# Tuning a nanobody against an Enterobacterales acyl carrier protein

Target, the acyl carrier protein or possibly one domain of it: MYLSSLAHRVMLIAAEHNVQAGQVLPERAFDLFLTEEGAGDALMELYLDGLLEEVPHEVDILTKKGFEYIQRHCAVLEV

Starting nanobody (VHH): QVQLQESGGGLVQPGGSLRLSCAASGFPISDYMTSWVRQAPGEGREWVSTIRGGSGDTYYADSVKGRFTIARDNVKNTLYLLMDSLKSDDTAVYYCARPITSEGGGYYWGQGTQVTVSS

Structure prediction before any mutation:
């Protein structure tokens, strides 16, 4: 699976914060990203590909597919 | 069933204004991220604007920022796109979209409404 570079940055931020499948992306960590040009387009891409999902009253939940993307494509430098 | 139906498109001169509506059924509009996306003839989809479910935060493409306003009416269960200062580059079919919450991802889409900006 291949993402745009802005959508991939969202997944890198999720990986850096150790977001697990079923958990909500940390809003505070994404504040500056959400002001960038194309942030809404990147969010749409992530939902289109099923890496994020939402349910009533809870948005930006990392899916199992999203977690698998992180495991495959996002190296965590810390041990 | 989830349904989305756009309306309010039409022919307008440059500098004009339009309000698009997206009547939603099968879900409360306040609970889901909803977006406007447009497609010009022979081109790919271009994201226009998004309003988030929980927070109600709004986002705009740079090409429309300051000219377009996304809004919703939770009582009428309707999403709006208020378009001002229209340009020929805004000519497109406009769709509203909502994410599918089941596994696999994707979006529910409306049928679209044509906006034509021509002198």
């Amino acid at each position: 699976m291949y993402l745009s570079s802005l959508a991939h940055r969202v997944m890198l931020i999720a990986a850096e914060h150790n977001v697990q499948a079923g958990q909500v992306l940390p809003e505070r960590a994404f504040d500056l990203f959400l002001t960038e040009e194309g942030a809404g387009d990147a969010l749409m891409e992530l939902y289109l590909d099923g890496l994020l999902e939402e349910v009533p009253h809870e948005v930006d939940i990392l899916t199992k597919k999203g977690f698998e993307y992180i495991q495959r494509h996002c190296a965590v430098l810390e041990v | 069933q989830v349904q989305l139906q756009e309306s309010g498109g039409g022919l307008v001169q440059p500098g004009g204004s339009l309000r698009l509506s997206c009547a939603a059924s099968g879900f409360p509009i306040s609970d889901y991220m909803t977006s406007w996306v447009r497609q010009a003839p022979g081109e790919g989809r271009e994201w226009v604007s998004t309003i988030r479910g929980g927070s109600g935060d709004t986002y705009y493409a740079d090409s429309v920022k300051g000219r377009f306003t996304i809004a919703r009416d939770n009582v009428k269960n309707t999403l709006y796109l208020l378009m001002d200062s229209l340009k020929s580059d805004d000519t497109a079919v406009y769709y509203c979209a909502r994410p599918i919450t089941s596994e696999g991802g994707g979006y529910y889409w409306g049928q679209g409404t044509q906006v034509t900006v021509s002198s």

The target site has a helical part, including Leu34, Leu43, Met44, Tyr47 and Leu48, and a strand-and-loop stretch from Glu53 to Asp60, with Thr63 and Lys65 nearby. Numbering is sequential along each chain rather than by an antibody scheme, and mutations are always in the binder. All structures and binding verdicts here come from computation, with nothing measured.

## 1. Tyr32→Glu

Tyr32 is in CDR1, with unknown contacts because the starting design has no reliable placement. My guess from the modelling is that Tyr32→Glu weakens binding. The variant cannot be placed either, so contacts offer no explanation, and the start remains the working design.

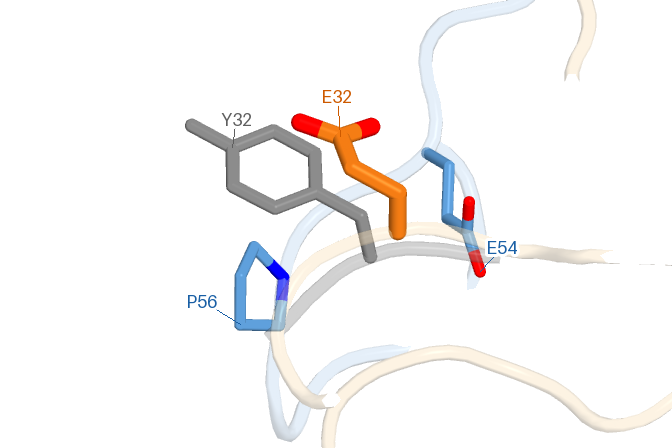
Tyr32→Glu with target Glu54 and Pro56, showing the old side chain in gray, the new in orange and target residues in blue. In every panel, a dashed line is a polar contact in that particular model; the text counts only contacts that most of the models share.

## 2. Thr50→His + Gly104→Glu

Neither Thr50 (CDR2) nor Gly104 (CDR3) has known partners. The pair is expected to improve binding and enters the working design. A pose emerges, with His50 grazing target Leu43 and Glu104 skimming target Leu48, Asp49 and Gly50. Such light contacts hardly explain the gain, and neither mutation can be credited alone.

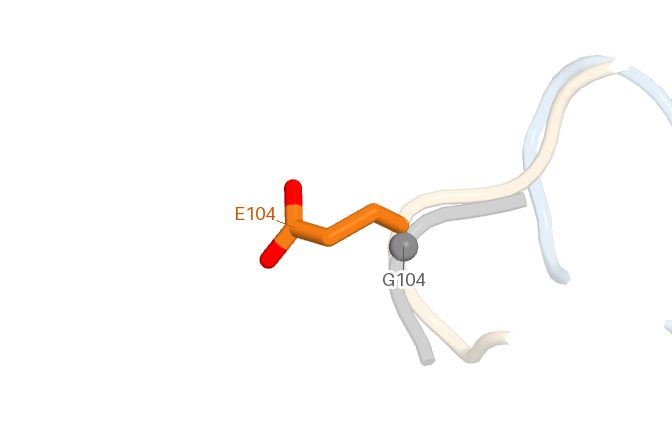
Gly104→Glu, with no target residue close enough to draw.

## 3. Tyr59→Phe + Gly105→Leu

Tyr59 (CDR2) rests on target Leu34, while Gly105 (CDR3) brushes target Tyr47 through Gly50. The predicted effect on affinity is strongly detrimental, and the pose becomes uncertain. Leucine may crowd the loop, or the tyrosine hydroxyl may matter. Neither mutation is kept.

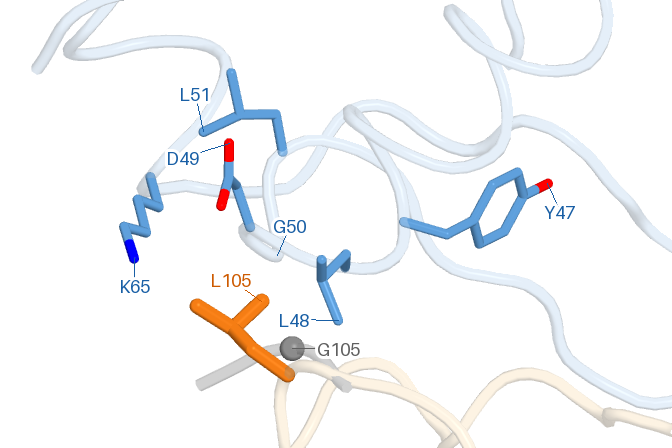
Gly105→Leu, overlaid on the earlier pose, with target Tyr47 through Leu51 and Lys65.

## 4. Tyr32→Lys + Tyr107→Leu

Tyr32 now lies against target Glu54 and Pro56, and Tyr107 (CDR3) against target Met44, Tyr47 and Leu48. The computation classes this mutant as strongly affinity-reducing, so it is dropped. No dependable pose remains, perhaps because broad aromatic packing surfaces are gone.

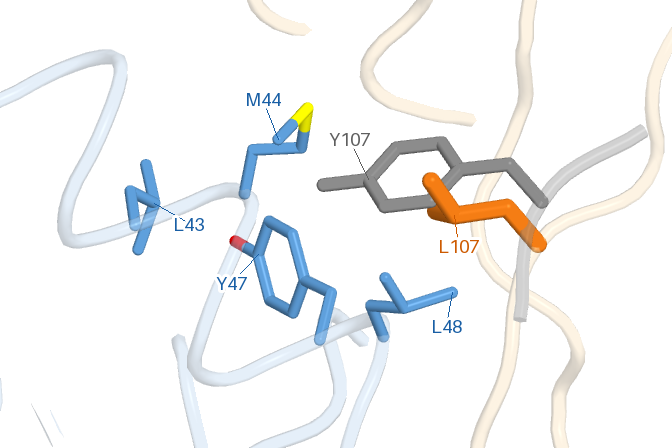
Tyr107→Leu with target Leu43, Met44, Tyr47 and Leu48.

## 5. Gly54→Asn

Gly54 in CDR2 has no consistent partner. Going by the prediction, my guess is that Gly54→Asn greatly strengthens binding, and it is carried forward. Asn54 packs against target Val59, while binder Arg52 gains target Leu34 and binder Pro99 gains target Glu54. The modest side chain probably fills a gap and helps the other loop residues settle.

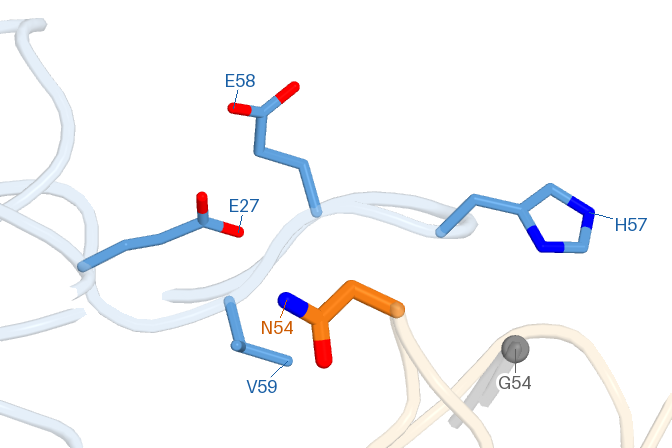
Gly54→Asn with target Glu27, His57, Glu58 and Val59.

## 6. Tyr32→Pro + Ser102→Ala

Tyr32 contacts target Glu54 and Pro56, and Ser102 (CDR3) just reaches target Glu53. These mutations are expected to weaken binding sharply and are discarded. The variant has no clear placement. Proline removes the aromatic ring and constrains the backbone, a plausible cause, though alanine may contribute.

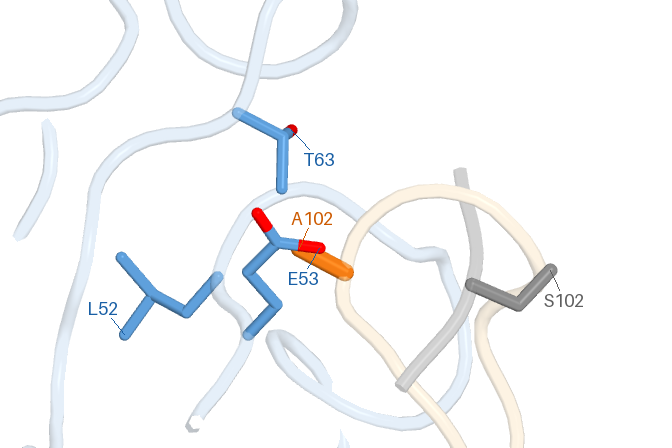
Ser102→Ala, overlaid on the earlier pose, with target Leu52, Glu53 and Thr63.

## 7. Asp31→Ile + Tyr107→Leu

Binder Asp31 (CDR1) sits against target Pro56 and His57, hydrogen-bonding to the histidine both between backbones and through a side chain. Tyr107 covers target Met44, Tyr47 and Leu48. The modelled effect on affinity is severely detrimental, so the working design stands. The pose is unresolved, possibly reflecting lost polar bonding, lost aromatic packing or both.

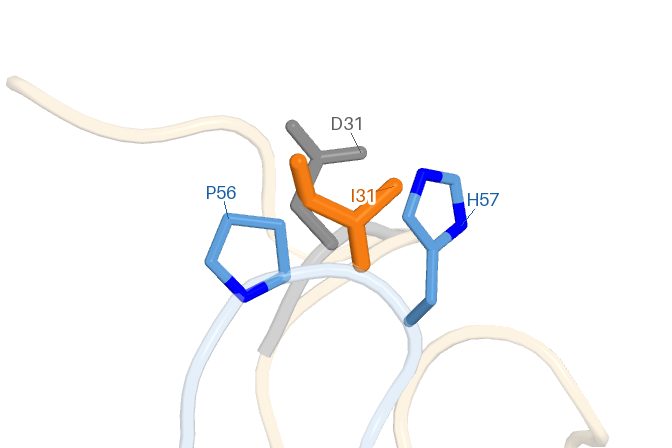
Asp31→Ile with target Pro56 and His57.

## 8. Tyr107→Phe

This removes only the hydroxyl from the ring lying on target Met44, Tyr47 and Leu48. The mutant's predicted class is strongly affinity-reducing, and it is rejected. It no longer docks convincingly. The hydroxyl appears important, although no hydrogen bond to the target explains why.

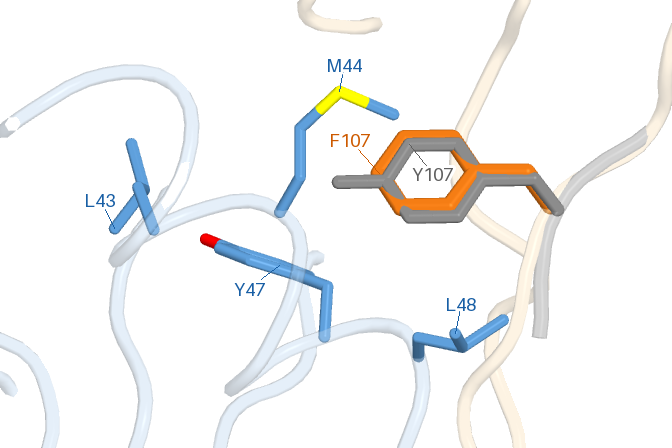
Tyr107→Phe, overlaid on the earlier pose, with target Leu43, Met44, Tyr47 and Leu48.

## 9. Glu104→Asn

Glu104 only skims target Leu48, Asp49 and Gly50. My reading of the prediction is that Glu104→Asn leaves binding about unchanged. Asparagine makes the same faint contacts, suggesting the charge is dispensable. The working design keeps Glu104.

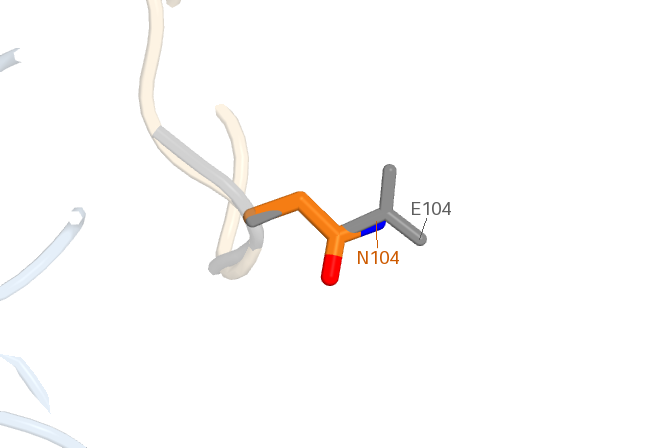
Glu104→Asn, with no target residue near enough to show.

## 10. Met33→Ser + Ser102→Gly

Met33 (CDR1) leans on target Leu43 and Tyr47, and its backbone hydrogen-bonds to target Glu54. Ser102 grazes target Glu53. The pair is expected to improve binding and joins the working design.

Ser33 gives up the packing but keeps the backbone bond and adds another hydrogen bond to target Glu54. The Gly102 backbone bonds to target Glu53. Binder Tyr32 gains target Val55, and binder Glu103 meets target Lys65, bonding to its backbone. Smaller residues may let the loops approach the acidic strand, though their separate contributions are unknown.

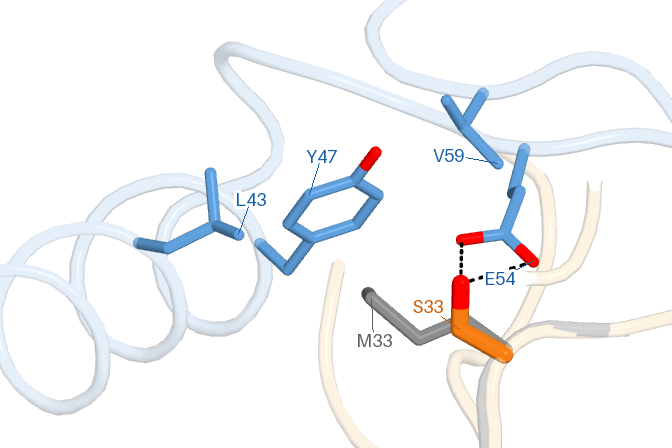
Met33→Ser with target Leu43, Tyr47, Glu54 and Val59.

## 11. Ser30→His + Asp31→Phe

In CDR1, Ser30 brushes target His57, while Asp31 bonds to that histidine and also contacts target Pro56. The computed effect on affinity is strongly detrimental, and neither mutation stays.

His30 remains marginal. Phe31 preserves the packing and backbone bond but loses the side-chain hydrogen bond. Binder Glu103 picks up target Lys64, while framework Trp47 and Trp109 lose target Met44, hinting that the extra bulk shifts the whole nanobody.

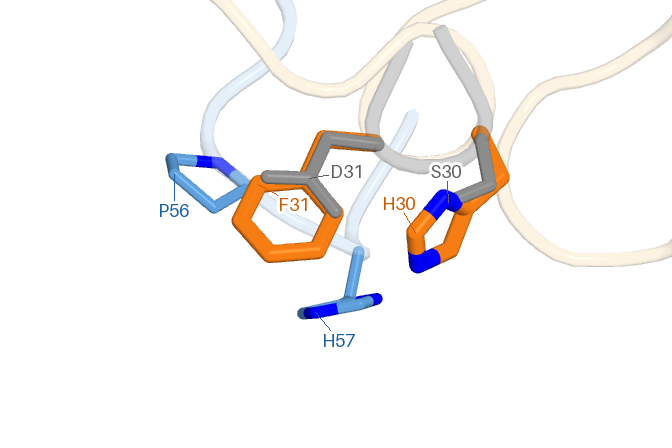
Ser30→His + Asp31→Phe with target Pro56 and His57.

## 12. Arg52→Asn + Gly105→Asp

Arg52 (CDR2) lies along target Leu34 and Val59 and forms a salt bridge with target Asp60. Gly105 lightly contacts target Tyr47 through Gly50. This mutant is predicted to be strongly affinity-reducing and is set aside. No trustworthy pose survives. Asparagine cannot form the salt bridge, and Asp105 may be repelled by target Asp49.

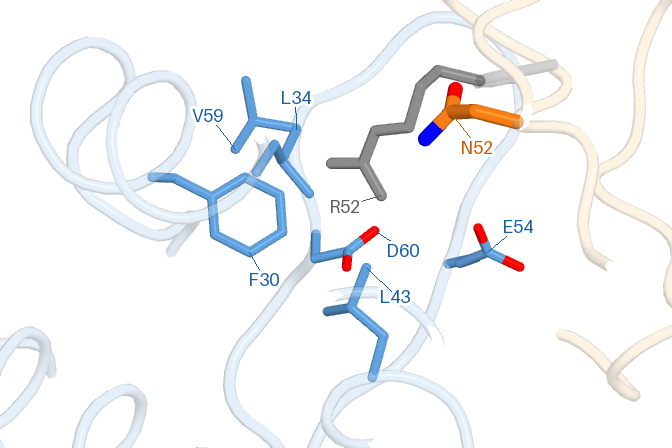
Arg52→Asn with target residues including Leu34, Val59 and Asp60.

## 13. Arg52→Tyr + Tyr107→Leu

Arg52 pairs with target Asp60, and Tyr107 covers target Met44, Tyr47 and Leu48. My guess from the computed result is that this greatly weakens binding, so both original residues stay.

Tyr52 retains the packing but replaces the salt bridge with a hydrogen bond, and Leu107 keeps the tyrosine's partners. Binder Ser35 and His50 gain packing, but binder Val37 and Trp109 lose target Met44, and binder Glu103 loses its bond to target Lys65. Binder Asp57 also approaches the like-charged target Asp31. Poorer electrostatics and framework packing may both contribute.

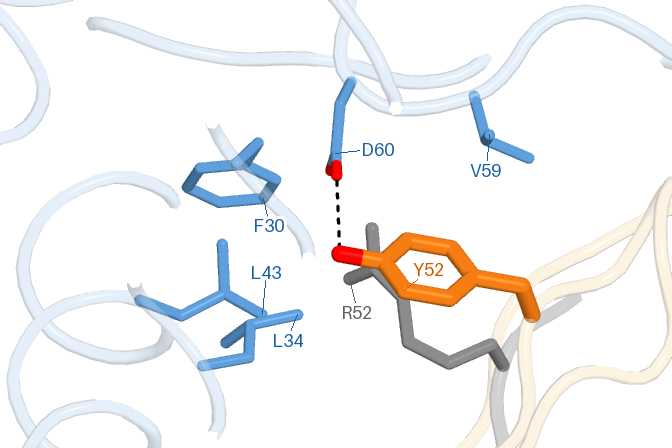
Arg52→Tyr with target Phe30, Leu34, Leu43, Val59 and Asp60.

## 14. Asp31→Leu + Tyr107→Leu

Binder Asp31 holds target Pro56 and His57, while Tyr107 rests on target Met44, Tyr47 and Leu48. The leucines are expected to weaken binding substantially and are not adopted. The placement becomes unreliable, possibly because leucine offers neither side-chain hydrogen bonding nor an aromatic face.

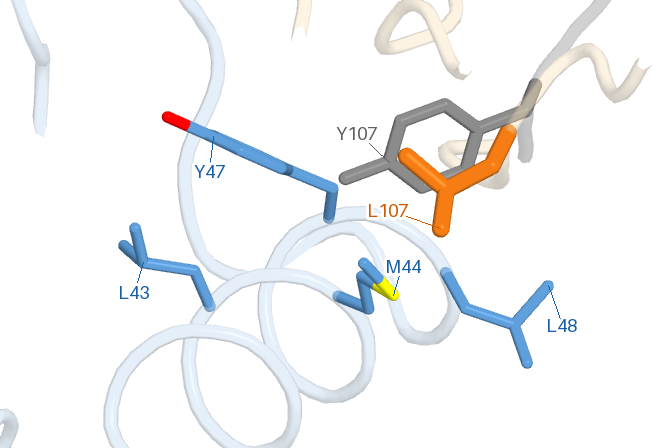
Tyr107→Leu with target Leu43, Met44, Tyr47 and Leu48.

## 15. Ser33→Arg + Gly106→Glu

Ser33 hydrogen-bonds to target Glu54, and Gly106 (CDR3) bonds backbone to backbone with target Tyr47 and Leu48. The predicted effect on affinity is heavily detrimental, so the pair is dropped. No stable pose is found. Arginine could in principle pair with the target's glutamate, but either long side chain may lack room.

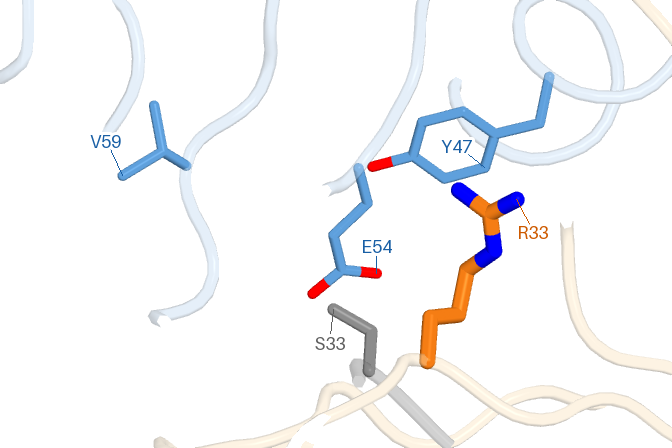
Ser33→Arg with target Tyr47, Glu54 and Val59.

## 16. Gly106→Arg

Here Gly106, with its backbone bonds to target Tyr47 and Leu48, changes alone. The modelling classes the mutant as strongly affinity-reducing, and glycine stays. The variant cannot be placed reliably, probably because such a close backbone approach needs glycine's small size or flexibility.

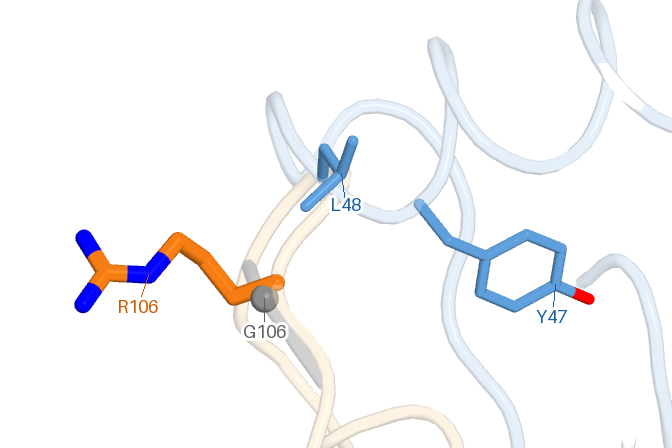
Gly106→Arg, overlaid on the earlier pose, with target Tyr47 and Leu48.

## 17. Glu103→Asp

Glu103 (CDR3) contacts target Thr63 and Lys65 and bonds to the lysine's backbone. Glu103→Asp is expected to leave binding roughly as is. The shorter acid keeps the packing but loses the bond, which therefore seems to matter little. Glu103 is retained.

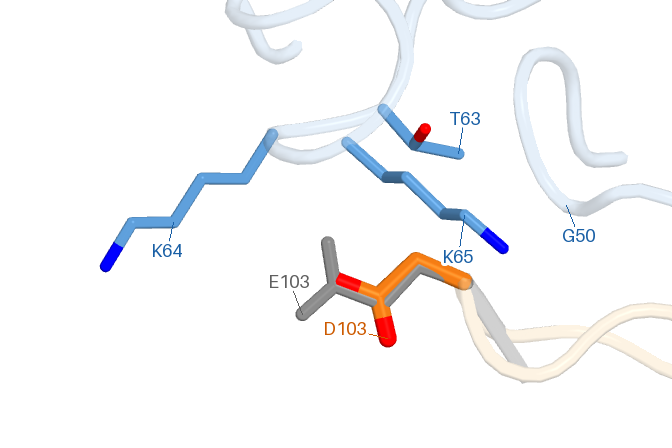
Glu103→Asp with target Gly50, Thr63, Lys64 and Lys65.

## The best design and what this target wants

The best design carries Met33→Ser + Thr50→His + Gly54→Asn + Ser102→Gly + Gly104→Glu. It has a confidently modelled interface and is predicted to bind far better than the start.

Its sequence: QVQLQESGGGLVQPGGSLRLSCAASGFPISDYSTSWVRQAPGEGREWVSHIRGNSGDTYYADSVKGRFTIARDNVKNTLYLLMDSLKSDDTAVYYCARPITGEEGGYYWGQGTQVTVSS

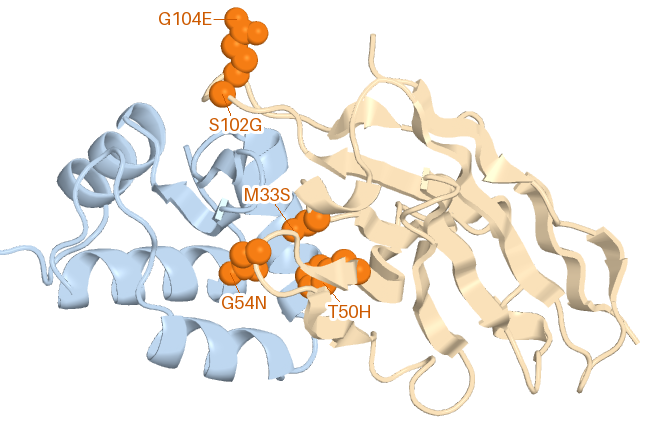
The final complex, with the target pale blue, the binder pale orange and side chains changed from the start as orange spheres.

On the target's helical patch of Met44, Tyr47 and Leu48, the predictions favor tyrosine at binder position 107, where even phenylalanine fares badly, and glycine at 106 for backbone bonding. Framework Val37, Trp47 and Trp109 complete the packing around target Met44.

Along the target's strands and loop, they favor small hydrogen-bonding residues at binder positions 33 and 102, Asp31 facing target His57, and Tyr32 over target Glu54 to Pro56. In CDR2, Arg52 supplies packing and a positive charge for target Asp60, and Tyr59 covers target Leu34. Asn54, against target Val59, is the only predicted gain traceable to a single mutation.

Binder positions 103 and 104 appear to tolerate similar polar residues. The predictions argue against a large side chain at 106 and, less certainly because the mutations came in pairs, against larger residues at 33 or 105, hydrophobic replacements for Asp31, and losing Tyr32 or Arg52.